User: A loop tryptophan lies near a cysteine on my target, glutathione peroxidase. How does this 81-residue minibinder meet that site?

Target: MSIYEYTVTKANHESYSLAEYKNQVVLIVNTASECGFTKQFDGLEKLYQEYKGQGFTVLGFPCNQFGGQEPGSGAEAEQNCRLNYGVTFPIHEKIEVNGDNAHPLFKYIKEETKGIMGSKIKWNFTKFLVDRQGNVVARFAPTTTPEQLKKHIEKYL

Starting binder: MSELEKKYEEFKKEVKKFKGAEGKEVTKMIKHEAKDDYEEFKGKDPKKARRAVEEYFYLAGLLSGKEKKEAIEEALKFISQ

The predicted pose of the binder on its target:
């Protein structure tokens, strides 16, 4: 099973299959516009620009489950990211990432990277690294900066 | 050391690393985690539940000013439930 079996919806409400990203390295991130970690959008965009020519993308998923820090729509979150941080990678509809109503993609990537204490996502800006075959190969804590991800991304390029 | 204790040892390091808006965010994240751990174990393993709150008190001791006050008040709420 891989991420290619899942469908997601962009902030503009267009749905698509993640199979579109076959043979690309993917970084999946749950985000929030009002979070104290929003400076990470700069670093995520820098990673995207640096590596996109080698088959790399970042997929941002706005989520309001941590501190209520994403009160608006996914479209508002996308606009905010673009205007305030120059984000050019895809931003999606606002979703849930924990609980019974969690988006199926997040249920899957959480389970693939669960530790002994379980699979729950703990805060905004949790990152999941996916290889060119759609396998989830790592989860990174909110406090792991985008700069710290470079060597991990390069391993799979 | 238990898995819970290992987790909160890592949080201690993170609390010390971050300042300003990010430091406040780390504090919110740790508070959320402690509440989740308490709720997860309070009806299953009361010893683990109390330990989660005790570790949160210890983490609060690493904070200063208003952030410390808020963290301690939240931990006391866990115990009073």

Expert: All structures and outcomes here are computed predictions, untested by experiment. The binder mainly uses its second helix. Its E25 nestles against target C35, G36, F37 and W123, hydrogen-bonding to Q69, W123 and the G36 backbone. Binder K28, M29 and H32 also meet that tryptophan, while E22 and V26 cover target F37.

User: What do the binder replacements E3L, E25G and E33D do?

Expert: This mutant comes out far behind the start in the prediction, with no reliable placement on the target. Glycine cannot supply E25's side-chain hydrogen bonds and may loosen the helix, though the other replacements could contribute.

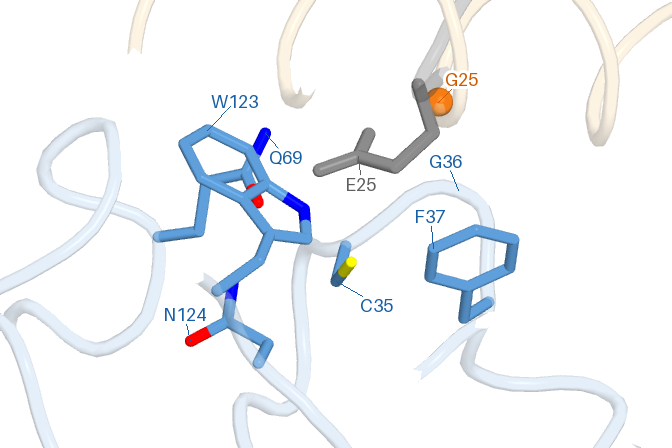
E25G near target G36, Q69 and W123, with the old side chain gray, the new residue orange and target residues blue. Here and below, any dashes link polar atoms that lie close in one sampled model; some don't hold up in repeat predictions, and the text doesn't count them.

User: What about E14K and A21R?

Expert: The prediction puts it about level, so the start remains the current lead. Binder K14, in the first helix, gains a hydrogen bond to target T143, and R21 bonds to target T38 and the C35 backbone. Added contacts need not improve a design.

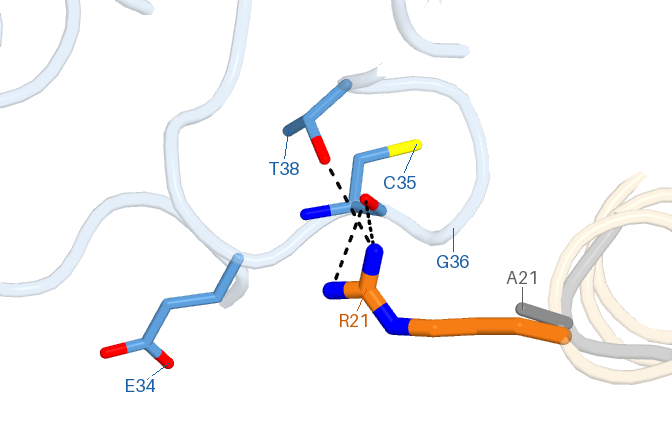
A21R beside target C35, G36 and T38.

User: And E14F, F18Y and F41H?

Expert: It comes out behind. Binder loop residue 18 trades packing against target T143 for a bond to its backbone, F14 only grazes that threonine, and H41 loses phenylalanine's contact with target M117. Reduced nonpolar packing may be the cost.

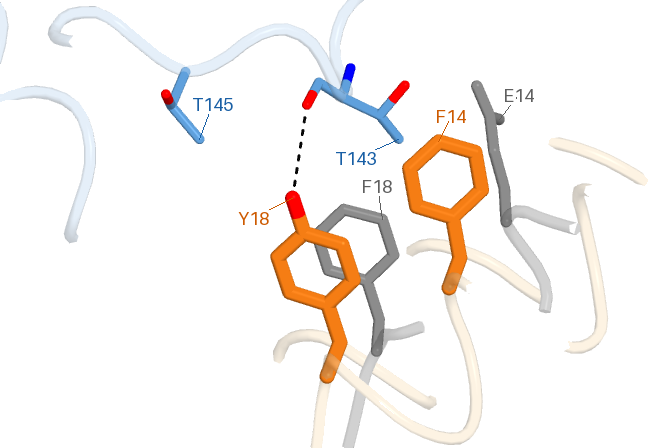
F18Y and E14F near target T143 and T145.

User: How do I30Y and D36E fare?

Expert: They come out far ahead in the prediction and form the current lead. Binder Y30 now brushes target T143, while E36 keeps the salt bridge to target K120. Glutamate's extra reach may ease that pairing, but these small contact changes hardly explain the gain, and neither replacement is isolated.

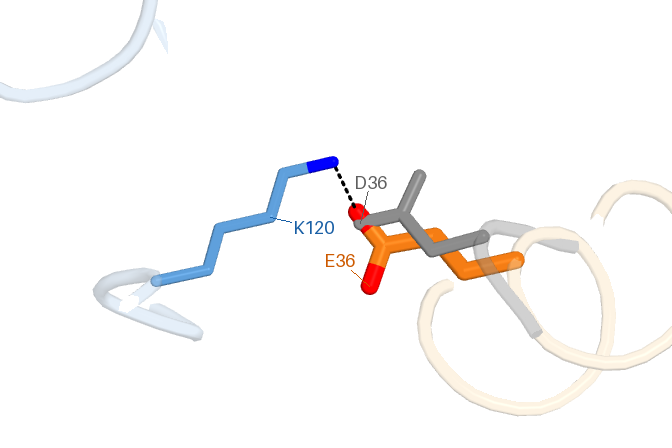
D36E with target K120.

User: On that lead, what about E25K, V26I and E36K?

Expert: This mutant falls far behind, and its position on the target is uncertain. Lysine cannot accept hydrogen bonds as E25 does, and K36 would face the positive target K120. Either reversal could hurt, obscuring any effect of I26.

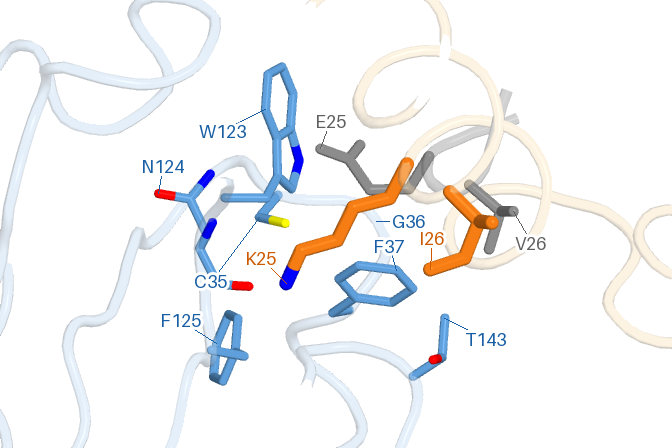
E25K and V26I, laid onto the earlier design's pose, near target F37 and W123.

User: Suppose we combine E14K, A21R and K48L?

Expert: That comes out ahead and becomes the current lead, retaining Y30 and E36. Where alanine grazes target G36, the long arginine donates hydrogen bonds to target T38 and the C35 backbone. Binder K14 only skims the target, and residue 48, in the third helix, has no lasting contact before or after. Since E14K and A21R leave the start level, the gain may depend on L48 or the changed background.

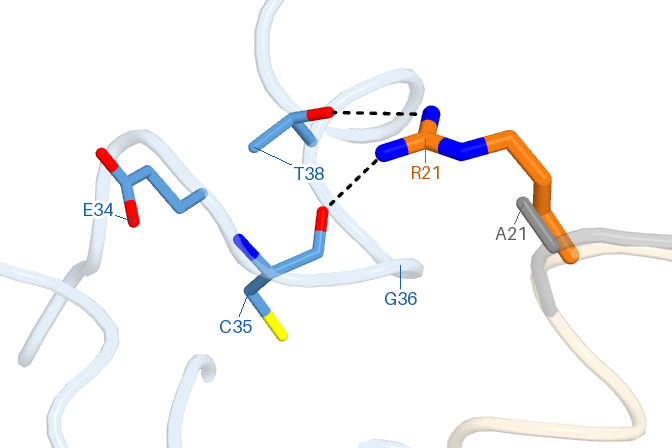
A21R with target E34, C35, G36 and T38.

User: What happens with R21S, K28A and M29F?

Expert: The prediction places it far behind. Serine loses R21's hydrogen bonds, although A28 rests against target W123 and F29 adds target K122 and T143 to methionine's contacts. Broader packing apparently fails to compensate, or the rigid ring fits poorly.

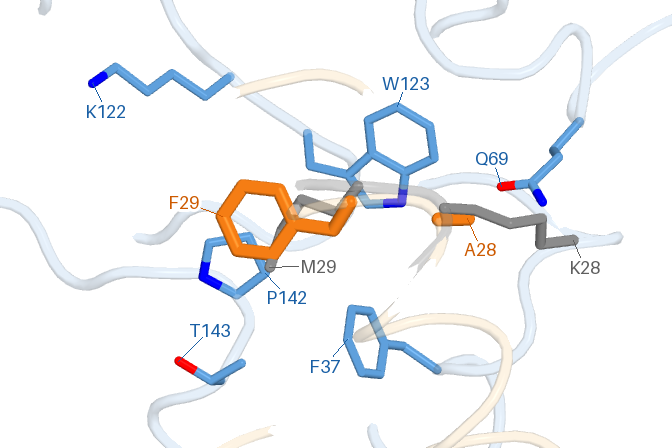
M29F and K28A near target K122, W123 and P142.

User: And K14R, K28I and E33D?

Expert: Together they land far behind. Binder I28 leans on target W123 and R14 has no stable contact, while D33 loses the salt bridge to target K122. Aspartate may be too short there, despite its matching charge.

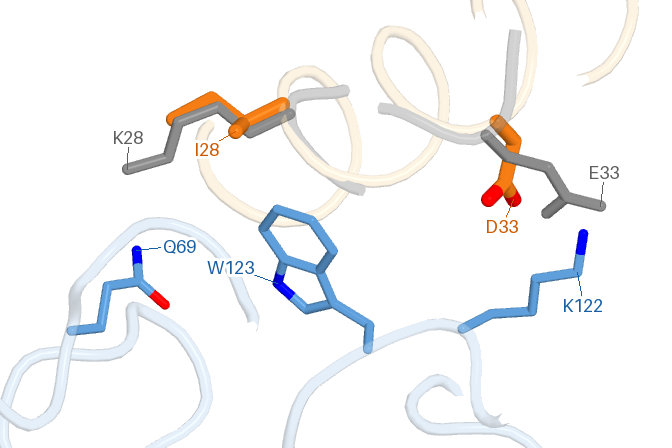
K28I and E33D near target Q69, K122 and W123.

User: How about R21F, V26M and E36Q?

Expert: This one comes out behind. Phenylalanine forfeits R21's hydrogen bonds, M26 only grazes target F37, and Q36 exchanges the salt bridge for a bond to the target I121 backbone. Binder F18 also leaves target T143, so several losses could contribute.

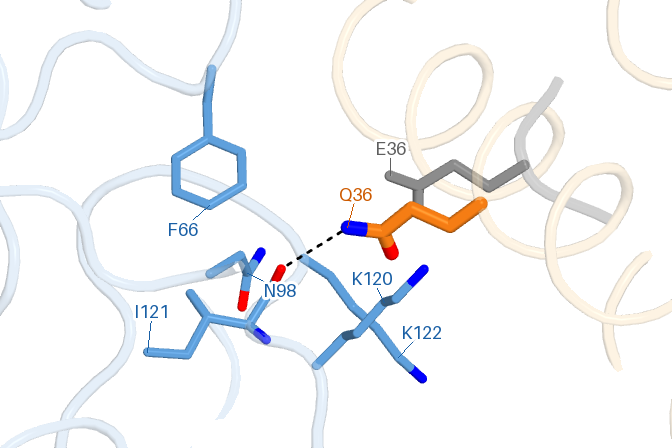
E36Q beside target K120, I121 and K122.

User: What do R21K, E25R and M29I give?

Expert: A mutant far behind in the prediction, with no dependable docking. Arginine puts a bulky positive group where E25 accepts hydrogen bonds, and branched isoleucine may not reproduce M29's fit against target W123 and P142.

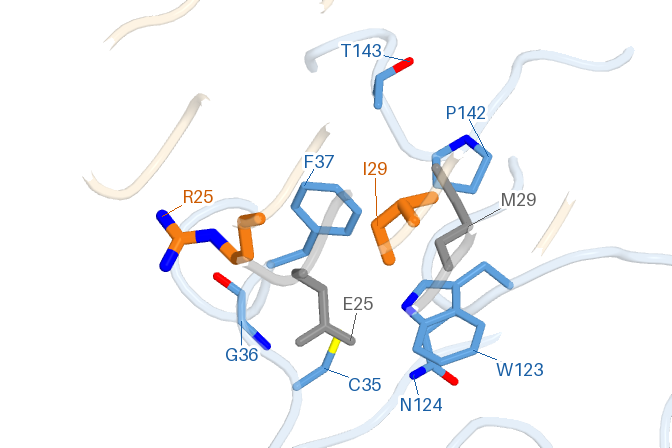
E25R and M29I near target G36, W123 and P142.

User: What about K28A with Y30F?

Expert: It comes out far behind. Binder residue 28 loses a faint contact with target Q69, and residue 30 loses its brush with target T143. Lysine's charge or tyrosine's hydroxyl may matter, but the contacts do not explain so large a drop.

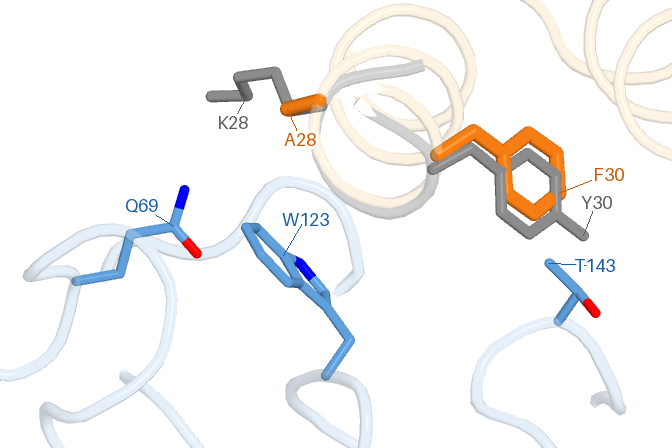
K28A and Y30F with target Q69, W123 and T143.

User: And F18T with R21H?

Expert: The prediction has it behind the current lead. Threonine gives up F18's packing against target T143, and histidine, probably too short, misses R21's bonds to target C35 and T38.

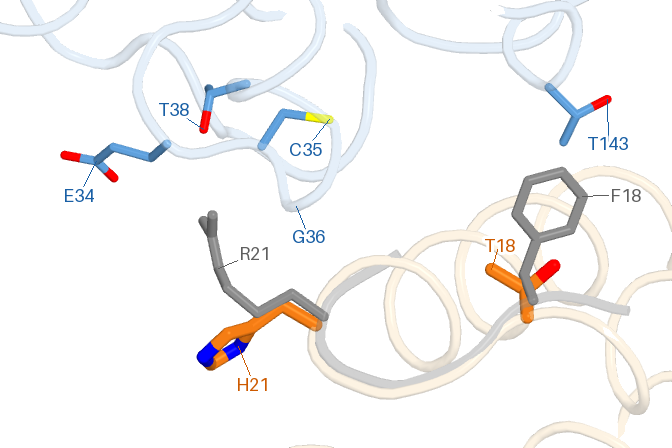
R21H and F18T near target C35, T38 and T143.

User: How do F18S, R21Q and E25T compare?

Expert: They fall far behind. Binder S18 and Q21 lose steady contact, and E22 slips off target F37. T25 still touches target G36 and F37 but makes none of glutamate's hydrogen bonds, presumably lacking the reach and charge.

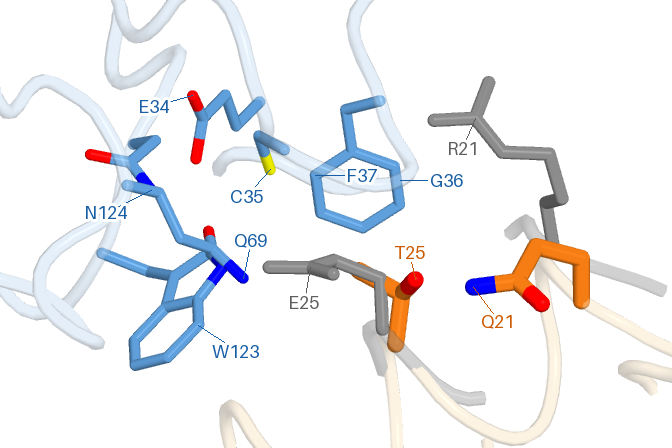
E25T and R21Q among target C35, G36, Q69 and W123.

User: What of K28F, M29L and E36Y?

Expert: That mutant ends up far behind, without a trustworthy bound arrangement. Tyrosine removes the charge that pairs with target K120, and the other replacements may disturb the fit around target W123.

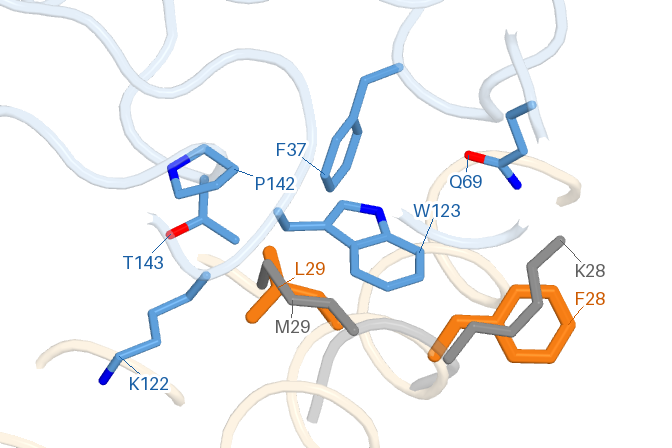
M29L and K28F near target Q69, W123 and P142.

User: And F18N with E25T?

Expert: The pair comes out far behind in the prediction. Asparagine loses target T143, and threonine again lacks the hydrogen bonds to target G36, Q69 and W123. Keeping binder R21 does not rescue these losses.

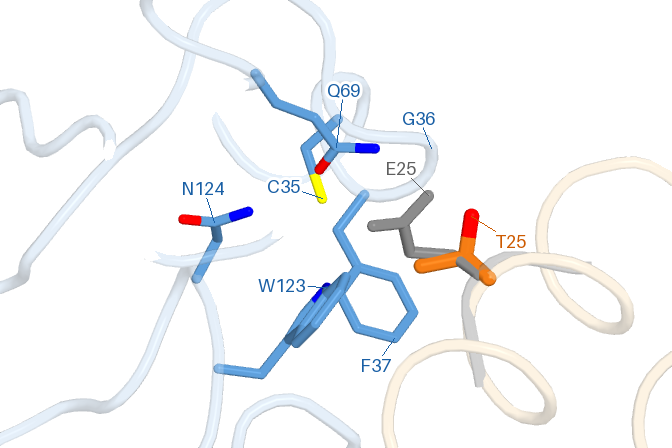
E25T beside target G36, F37, Q69 and W123.

User: What follows from E3A, R21N and E33K?

Expert: It drops far behind, and no placement is convincing. Binder E3 only skims target M117 in the current lead, so likelier causes are the shortening of residue 21 and a positive K33 facing target K122.

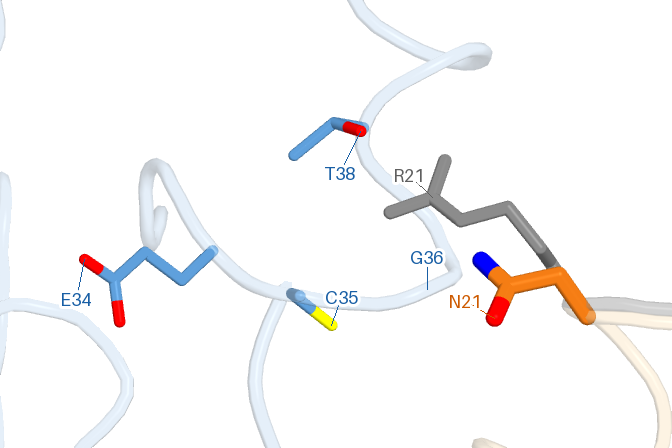
R21N, laid onto the earlier design's pose, near target C35 and T38.

User: How about E22W and K28F?

Expert: The prediction leaves it far behind. Binder F28 settles against target W123, but W22 loses target F37, F18 loses target T143, and R21 loses its bond to the target C35 backbone. The large rings may shift the binder.

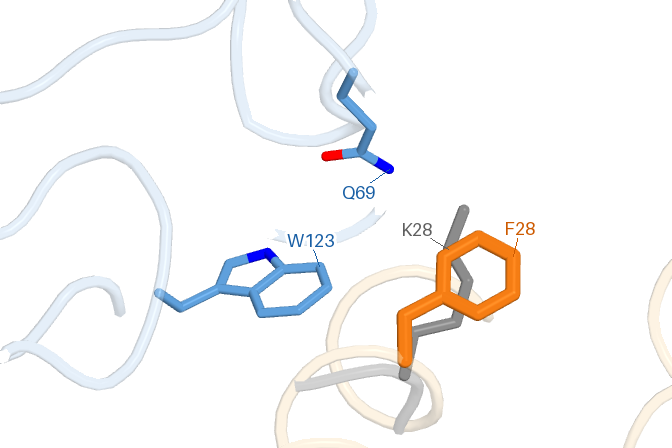
K28F with target Q69 and W123.

User: Which design is best overall, and what does this target want?

Expert: The best carries E14K, A21R, I30Y, D36E and K48L, and comes out far ahead of the start, with a confidently predicted interface.

Its sequence is: MSELEKKYEEFKKKVKKFKGREGKEVTKMYKHEAKEDYEEFKGKDPKLARRAVEEYFYLAGLLSGKEKKEAIEEALKFISQ

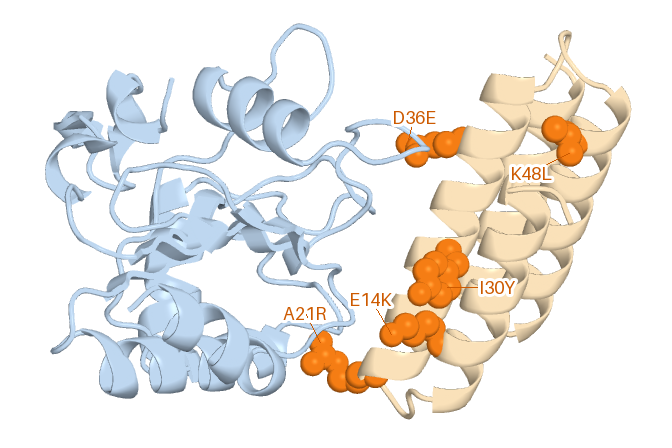
The final complex, with the target pale blue, the binder pale orange and side chains that differ from the start as orange spheres.

The predictions favor a helix presenting E25 to accept hydrogen bonds from target G36, Q69 and W123. Around it, they favor binder E22 and V26 against target F37, flexible M29 and the H32 ring against target W123, and aromatic F18 against target T143. Long charged side chains complete the interface: binder R21 reaches target C35 and T38, while binder E33 and E36 pair with target K122 and K120, respectively. Binder K28 and Y30 appear worth keeping despite their light contacts.

The predictions disfavor mutants that replace E25, shorten or remove the acids facing the target lysines, or add large rings at binder positions 22, 28 or 29. Because every mutant combines replacements, these preferences for individual positions remain inferences.